Researcher: The starting design is a nanobody against the ribonuclease P protein component of Candidatus Atelocyanobacterium thalassa.

Target: MGLPKNNRLRHYKAFKSVYKRGECYQSSQFIMHSLFDTNKNHQILPTQFGISISQKVSKKAIVRNYLKRQVKSVIRTFLPKIVSGYQVVIVVKKQPQVCQYNIFLREIKELLINAKIVYGY

Starting nanobody: QVQLVESGGGLVQPGGSLRLSCAASGSSVFILLMGWYRQAPGEQRESVASMYHHGITNYADSVKGRFTISRDNAKNTVALQMNSLKPEDTAVYYCHALTALSYNWREYWGQGTQVTVSS

Co-folded model of the target and the binder:
Amino acid sequence: MGLPKNNRLRHYKAFKSVYKRGECYQSSQFIMHSLFDTNKNHQILPTQFGISISQKVSKKAIVRNYLKRQVKSVIRTFLPKIVSGYQVVIVVKKQPQVCQYNIFLREIKELLINAKIVYGY
Amino acid sequence: QVQLVESGGGLVQPGGSLRLSCAASGSSVFILLMGWYRQAPGEQRESVASMYHHGITNYADSVKGRFTISRDNAKNTVALQMNSLKPEDTAVYYCHALTALSYNWREYWGQGTQVTVSS
Repeated sequence: MGLPKNNRLRHYKAFKSVYKRGECYQSSQFIMHSLFDTNKNHQILPTQFGISISQKVSKKAIVRNYLKRQVKSVIRTFLPKIVSGYQVVIVVKKQPQVCQYNIFLREIKELLINAKIVYGY
Repeated sequence: QVQLVESGGGLVQPGGSLRLSCAASGSSVFILLMGWYRQAPGEQRESVASMYHHGITNYADSVKGRFTISRDNAKNTVALQMNSLKPEDTAVYYCHALTALSYNWREYWGQGTQVTVSS
């Protein structure tokens, strides 16, 4: 099961904007870019996530899609405490050999805390 | 439930200064945005200044350079330092707060504090 529709960063221009204008955070497995932005109507929109897998991780689409699903699963565990108004791109830059989900969980939590995107940790 | 309590209003001469203060009371709750609106008699309520939890600020053009907003996230307080006050700043000033986690969007307003700038 993927992310809720309103939490999906979908448009290529949105990805480019986050890469160009966003703050950058790094961990062993990930690079995270975050941009806090509100729409023109002064409304706070739900935070949107995009996930990218470096081809250095795998050239096989089935592997990249599996990794995307794992990252989405981790993000879903934090959604109740996600602060609205961010556009976030998470890039998987390498895959751990063992304990992949636990490492993803720990590192993504730390990235979100450091970027002030989650509340209550 | 969040309740907002303002203080610091009053009467001041043109060119003077006032500091408005607002405290959010209630259980531990995340407040994304805190700020100030104002309303003069017969006018619409307008935004004056606001600050997000991570420090980004917005100011109305009419107050830029004269007003400074500050925020203490640990105490859930916001303050507005108003310098070089003008008669046109006379209004009721309202504290405003927005909570927005995921899709749980809530807006809160204070009861207002009067600011009067008069010779």

How does it sit?

Modeller: Every structure and binding effect here is computed rather than measured. Numbering runs sequentially along each chain, without an antibody scheme, and residues belong to the binder unless I assign them to the target.

In CDR1, Phe30 rests against target Val83 and Tyr119, and Leu32 against target Phe36 and Ile44. In CDR2, Tyr52, His53 and His54 between them cover target Phe36, Ile44 and Tyr86. The CDR3 backbone hydrogen-bonds to target Ile82 and Ser84. Each candidate is built on the best design so far, the incumbent, and compared with it.

Researcher: Ala100 hydrogen-bonds through its backbone to target Ser84. Would swapping in Ala100His be an upgrade for binding?

Modeller: No, a large predicted downgrade. The candidate has no reliable pose. Such a close backbone approach probably leaves little room for a ring.

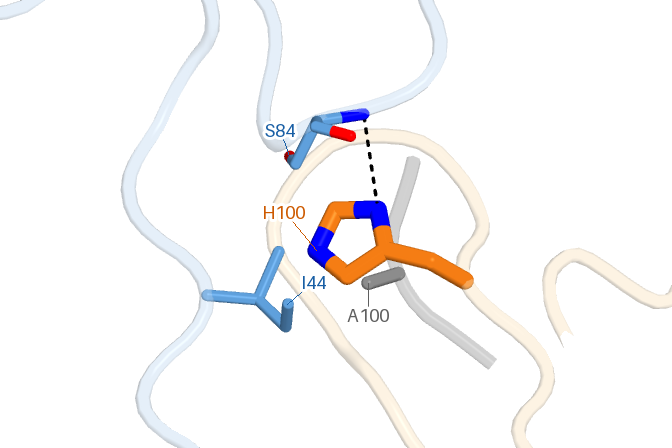
Ala100His near target Ile44 and Ser84, with the old side chain gray, the new one orange and target residues blue. The close-ups each come from a single predicted structure, whose polar contacts are dashed; some don't hold up in repeat predictions, and the text doesn't count them.

Researcher: His53 lies against target Tyr86, hydrogen-bonding to it and to the backbone of target Lys116. True or false: His53Met and the incumbent bind about equally?

Modeller: False; the candidate is predicted to bind far worse, and its placement is uncertain. Methionine cannot reproduce the imidazole's hydrogen bonds, which may explain the loss.

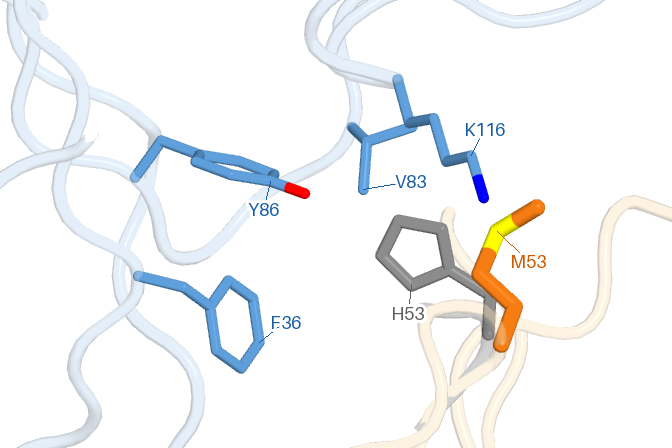
His53Met laid onto the earlier design's pose, with target Phe36, Val83, Tyr86 and Lys116.

Researcher: Leu33 makes no consistent contact with the target. Summarise the binding consequence of Leu33Arg.

Modeller: Enhanced predicted binding, so this becomes the incumbent. Arginine makes no consistent contact either, so the interface does not explain the gain.

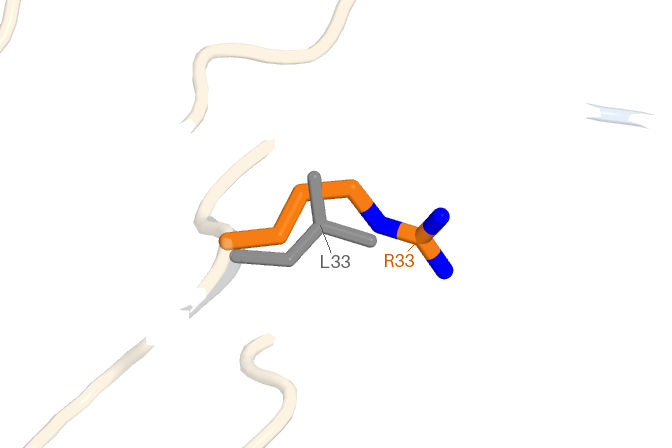
Leu33Arg, with no target residue close enough to draw.

Researcher: His54 leans on target Phe36, while Trp105 grazes target Gln43. If we introduce His54Asn/Trp105Arg, should we expect improvement?

Modeller: Yes, improvement is expected, and both mutations carry forward. Asn54 hydrogen-bonds to target Tyr86, while Arg105 only brushes target Gln43 and Ile44. His53 also gains contact with target Phe36, and Ser102 with target Pro80. An amide is a plausible partner for a tyrosine hydroxyl, but neither mutation can be credited alone.

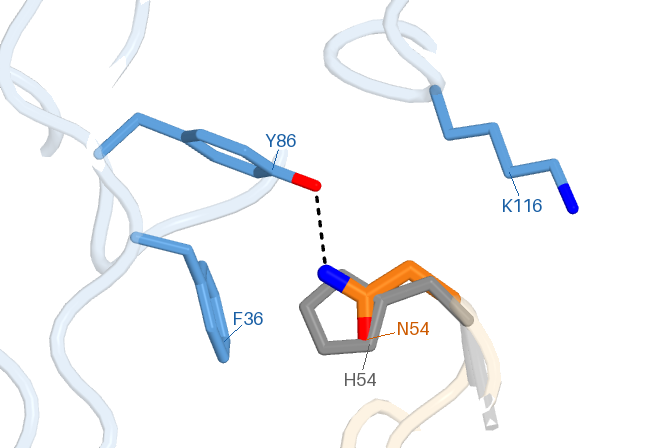
His54Asn with target Phe36, Tyr86 and Lys116.

Researcher: Arg105 only skims target Gln43 and Ile44, then. Rank Arg105Leu against the incumbent: which binds more strongly?

Modeller: The incumbent, by a wide predicted margin. The candidate finds no convincing pose. Arginine's faint contacts do not account for so large a drop.

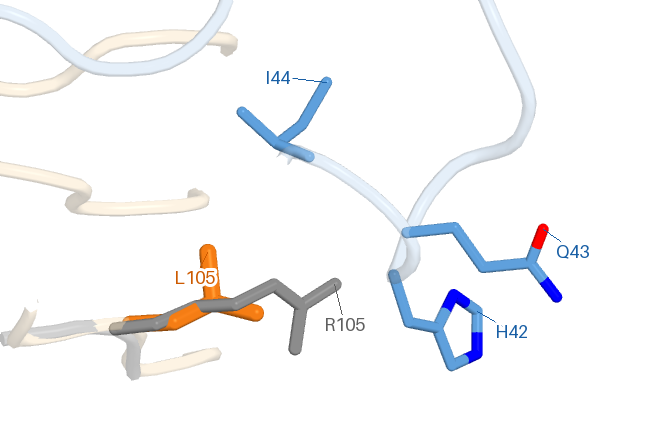
Arg105Leu with target His42, Gln43 and Ile44.

Researcher: Ser102 touches target Pro80, and its backbone hydrogen-bonds to target Ile82 and Ser84. Suppose we swap in Ser102Ala. Is that an upgrade?

Modeller: No, the prediction is more of a wash, so serine stays. Alanine keeps all those contacts, which suggests the hydroxyl contributes little in this design.

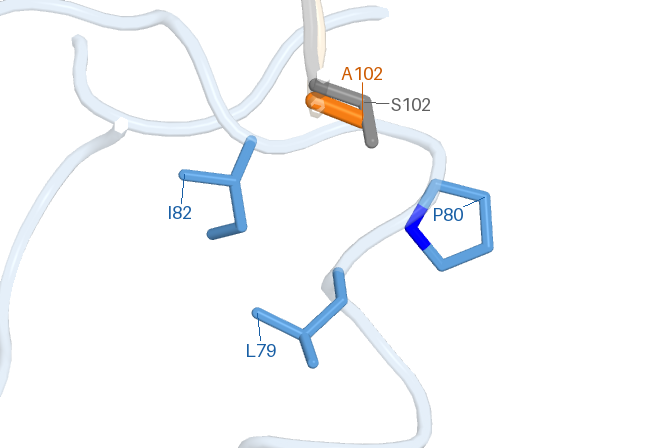
Ser102Ala with target Leu79, Pro80 and Ile82.

Researcher: Tyr52 sits against target Phe36, and Leu98 just reaches target Ile44. Take the claim that Tyr52Trp/Leu98Arg binds about as well as the incumbent. True or false?

Modeller: False; modelled binding is far worse, with no dependable arrangement of the complex. The larger indole might crowd target Phe36, or arginine might bring charge too near a nonpolar surface. The pair cannot separate these possibilities.

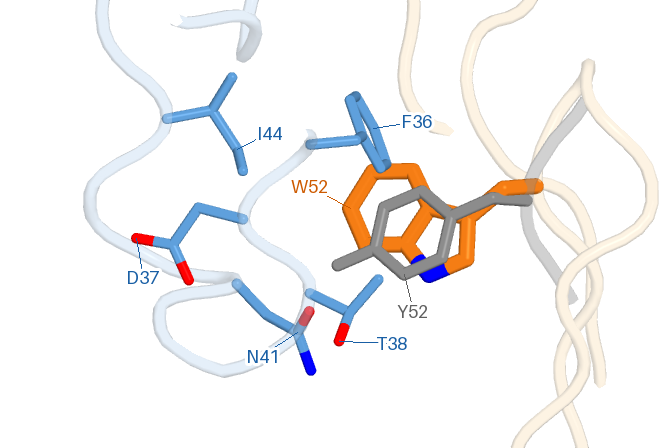
Tyr52Trp with target Phe36, Asp37, Thr38, Asn41 and Ile44.

Researcher: Leu101 contacts target Lys81, Val83 and Tyr119, while Arg105 grazes target Gln43 and Ile44. Sum up the effect of Leu101Met/Arg105Tyr.

Modeller: Predicted binding is essentially unaltered, and neither mutation is kept. Met101 touches target Lys81 and Tyr119 but loses target Val83, while Tyr105 settles against target Ile44. Methionine may be an adequate hydrophobic substitute, although opposing effects could also cancel.

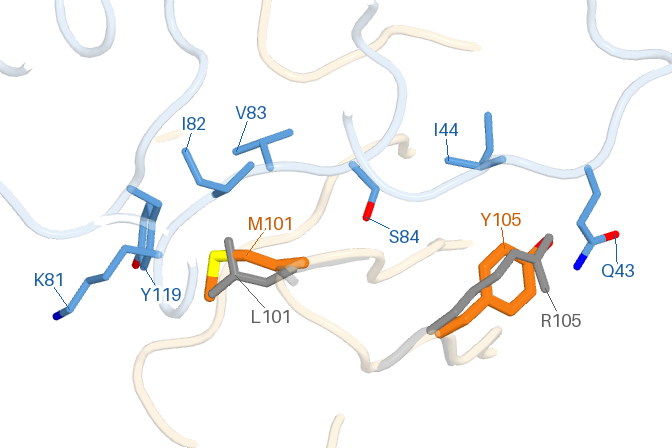
Leu101Met/Arg105Tyr with target Gln43, Ile44, Lys81, Val83 and Tyr119.

Researcher: Leu32 nestles against target Phe36 and Ile44, and Leu101 still meets target Lys81, Val83 and Tyr119. Should we expect Leu32Tyr/Leu101Lys to improve the binder?

Modeller: No, expect a steep decline. No clear pose emerges. Tyrosine may be too bulky at 32, and lysine would put positive charge beside target Val83 and Lys81. Either could be responsible.

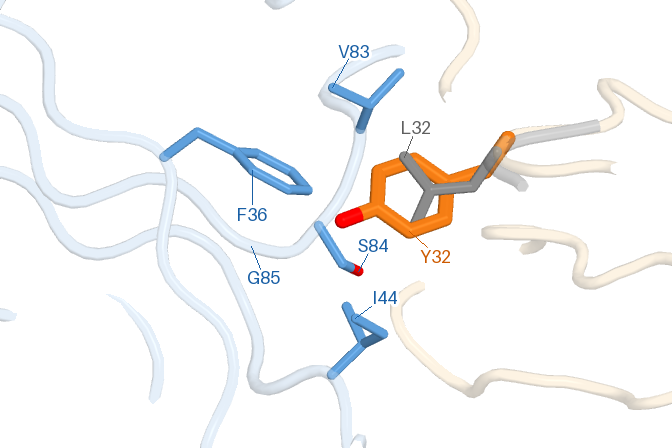
Leu32Tyr with target Phe36, Ile44, Val83, Ser84 and Gly85.

Researcher: His53 now touches target Phe36 and Tyr86, keeping its hydrogen bonds to target Tyr86 and Lys116. Which binds more strongly, His53Ile or the incumbent?

Modeller: The incumbent is predicted to bind much more strongly, and the candidate cannot be placed with confidence. Isoleucine and methionine both fare badly here, suggesting that hydrophobic bulk cannot replace a flat ring that hydrogen-bonds.

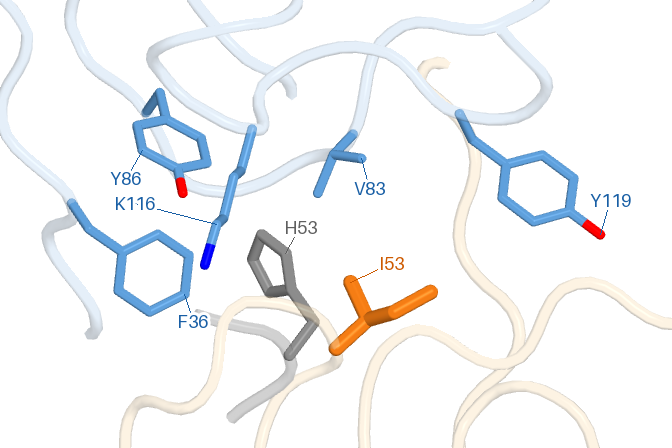
His53Ile with target Phe36, Val83, Tyr86, Lys116 and Tyr119.

Researcher: Phe30 lies against target Val83 and Tyr119, while Tyr59 has no lasting target contact. Would Phe30Val/Tyr59Phe be an upgrade?

Modeller: No, a major computed downgrade, with the pose unresolved. Valine may be too short to span those target residues, though losing the Tyr59 hydroxyl could also matter.

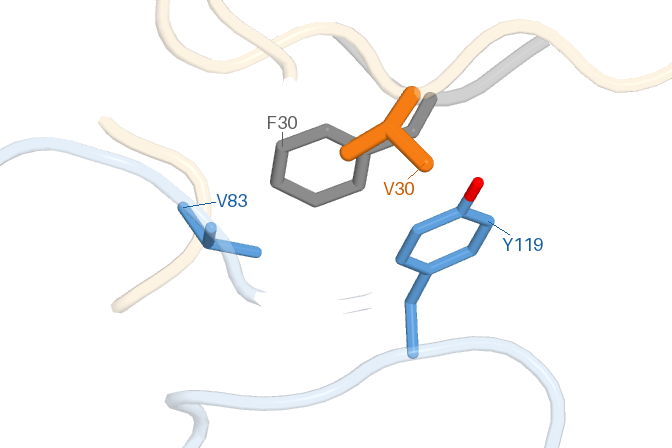
Phe30Val with target Val83 and Tyr119.

Researcher: Leu32 contacts target Phe36 and Ile44, and Asn54 hydrogen-bonds to target Tyr86. True or false: Leu32His/Asn54Ser roughly matches the incumbent?

Modeller: False; it is predicted to bind far worse and has no trustworthy pose. Histidine adds polarity to a hydrophobic patch, and serine may not reach target Tyr86. Both candidates that replace Leu32 do poorly, but each carries another mutation, so the blame is uncertain.

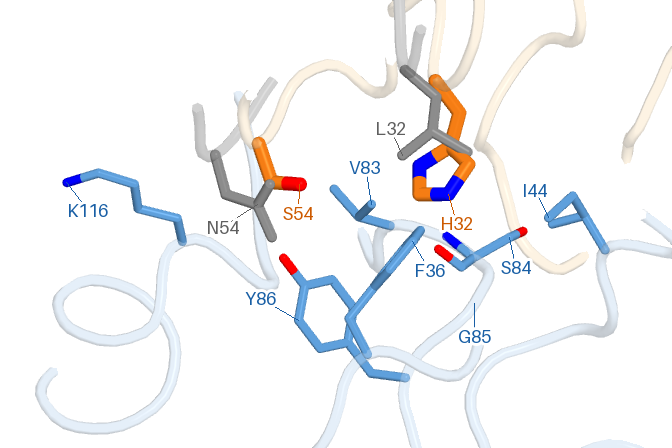
Leu32His/Asn54Ser with target Phe36, Ile44, Val83, Tyr86 and Lys116.

Researcher: Ile56 touches target Thr38, and Thr99 has no regular target partner. Summarise what Ile56Val/Thr99Gln does.

Modeller: It enhances predicted binding and becomes the incumbent. Val56 still touches target Thr38, and Gln99 has no regular partner either. Tyr52 picks up target Ile44 and Asn54 picks up target Phe36, while Leu101 loses target Lys81 and Tyr119, and Ser102 loses target Pro80. The binder may settle more closely around CDR2, but which mutation drives that is unclear.

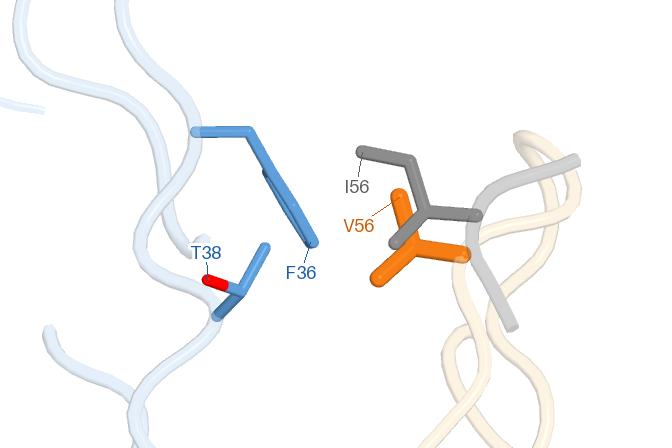
Ile56Val with target Phe36 and Thr38.

Researcher: Phe30 still meets target Val83 and Tyr119, while Arg105 now lacks any persistent contact. How does Phe30Met/Arg105Tyr rank against the incumbent?

Modeller: The incumbent is far stronger in the prediction, and the candidate has no well-defined pose. Tyr105 is tolerated alongside Met101 in an earlier background, so suspicion falls on losing the ring at 30, although that change is not isolated.

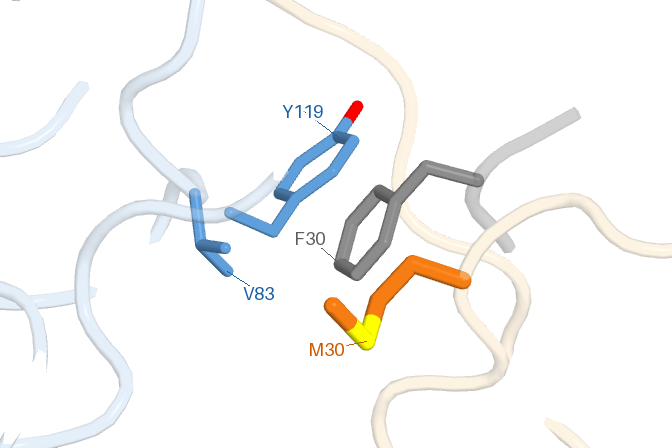
Phe30Met with target Val83 and Tyr119.

Researcher: Val29 lightly brushes target Tyr119, and Asn58 rests against target Lys40. Suppose we swap in Val29Ile/Asn58Glu. An upgrade?

Modeller: No, a severe predicted downgrade, leaving the binding geometry in doubt. Glutamate near a lysine might suggest a salt bridge, but proximity does not guarantee one. The contacts do not reveal which mutation hurts, or why.

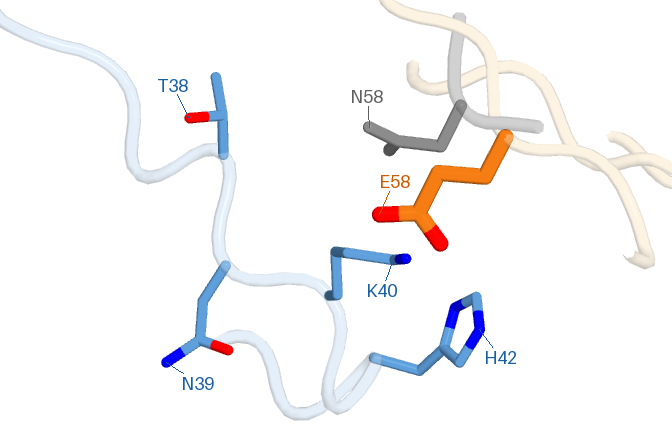
Asn58Glu with target Thr38, Asn39, Lys40 and His42.

Researcher: Asn104 has no stable contact with the target. If we introduce Asn104Thr, should the binder improve?

Modeller: Yes, improvement is expected, and the mutation is kept. Thr104 has no stable contact either. A beta-branched residue might restrict CDR3 helpfully, but that is conjecture.

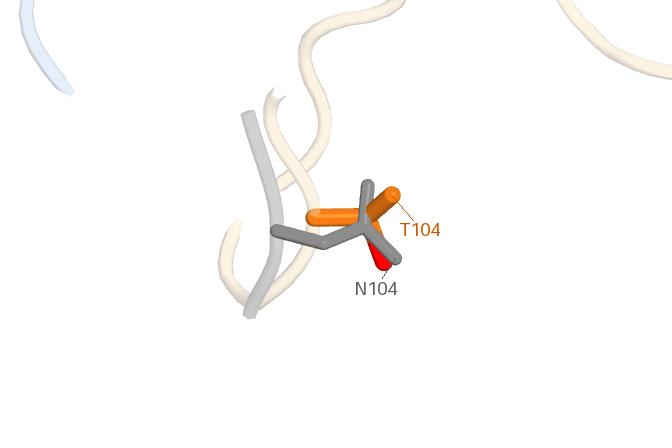
Asn104Thr, with no target residue near enough to show.

Researcher: Which design is best overall?

Modeller: The one carrying Leu33Arg/His54Asn/Ile56Val/Thr99Gln/Asn104Thr/Trp105Arg. It is predicted to bind far better than the start, with a confidently modelled interface.

Final nanobody: QVQLVESGGGLVQPGGSLRLSCAASGSSVFILRMGWYRQAPGEQRESVASMYHNGVTNYADSVKGRFTISRDNAKNTVALQMNSLKPEDTAVYYCHALQALSYTRREYWGQGTQVTVSS

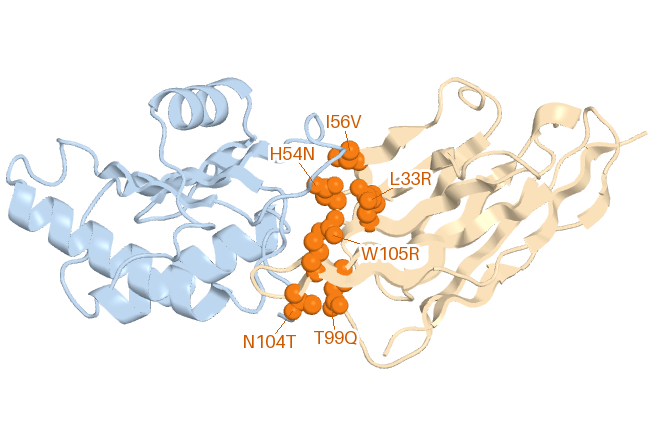
The whole final complex, with the target pale blue, the binder pale orange and side chains that differ from the start as orange spheres.

Researcher: What does this target want from a binder?

Modeller: The predictions favor hydrophobic cover edged with hydrogen bonds. That means an aromatic Phe30 against target Val83 and Tyr119, with aliphatic Leu32 and aromatic Tyr52 over target Phe36 and Ile44, although the evidence for these comes from paired mutations. The clearest preference is His53, whose ring hydrogen-bonds to target Tyr86 and the target Lys116 backbone. Beside it, the favored design has an amide, Asn54, bonding to target Tyr86, and a compact Val56 against target Phe36 and Thr38.

In CDR3, the backbone of residues 100 to 102 holds target Ile82 and Ser84. The predictions favor small side chains at 100 and 102 and probably a nonpolar one at 101, against target Val83. In the final model, Ser102 also hydrogen-bonds to the target Leu79 backbone, and Tyr103 covers target Leu79 and Pro80.

They also favor Arg33 and Thr104, and arginine over leucine at 105, for reasons the contacts leave open. The changes to avoid, on these predictions, are bulk at 100, nonpolar replacements at 53 and, more tentatively, losing the ring at 30, putting polar rings at 32, enlarging 52 or adding positive charge at 101.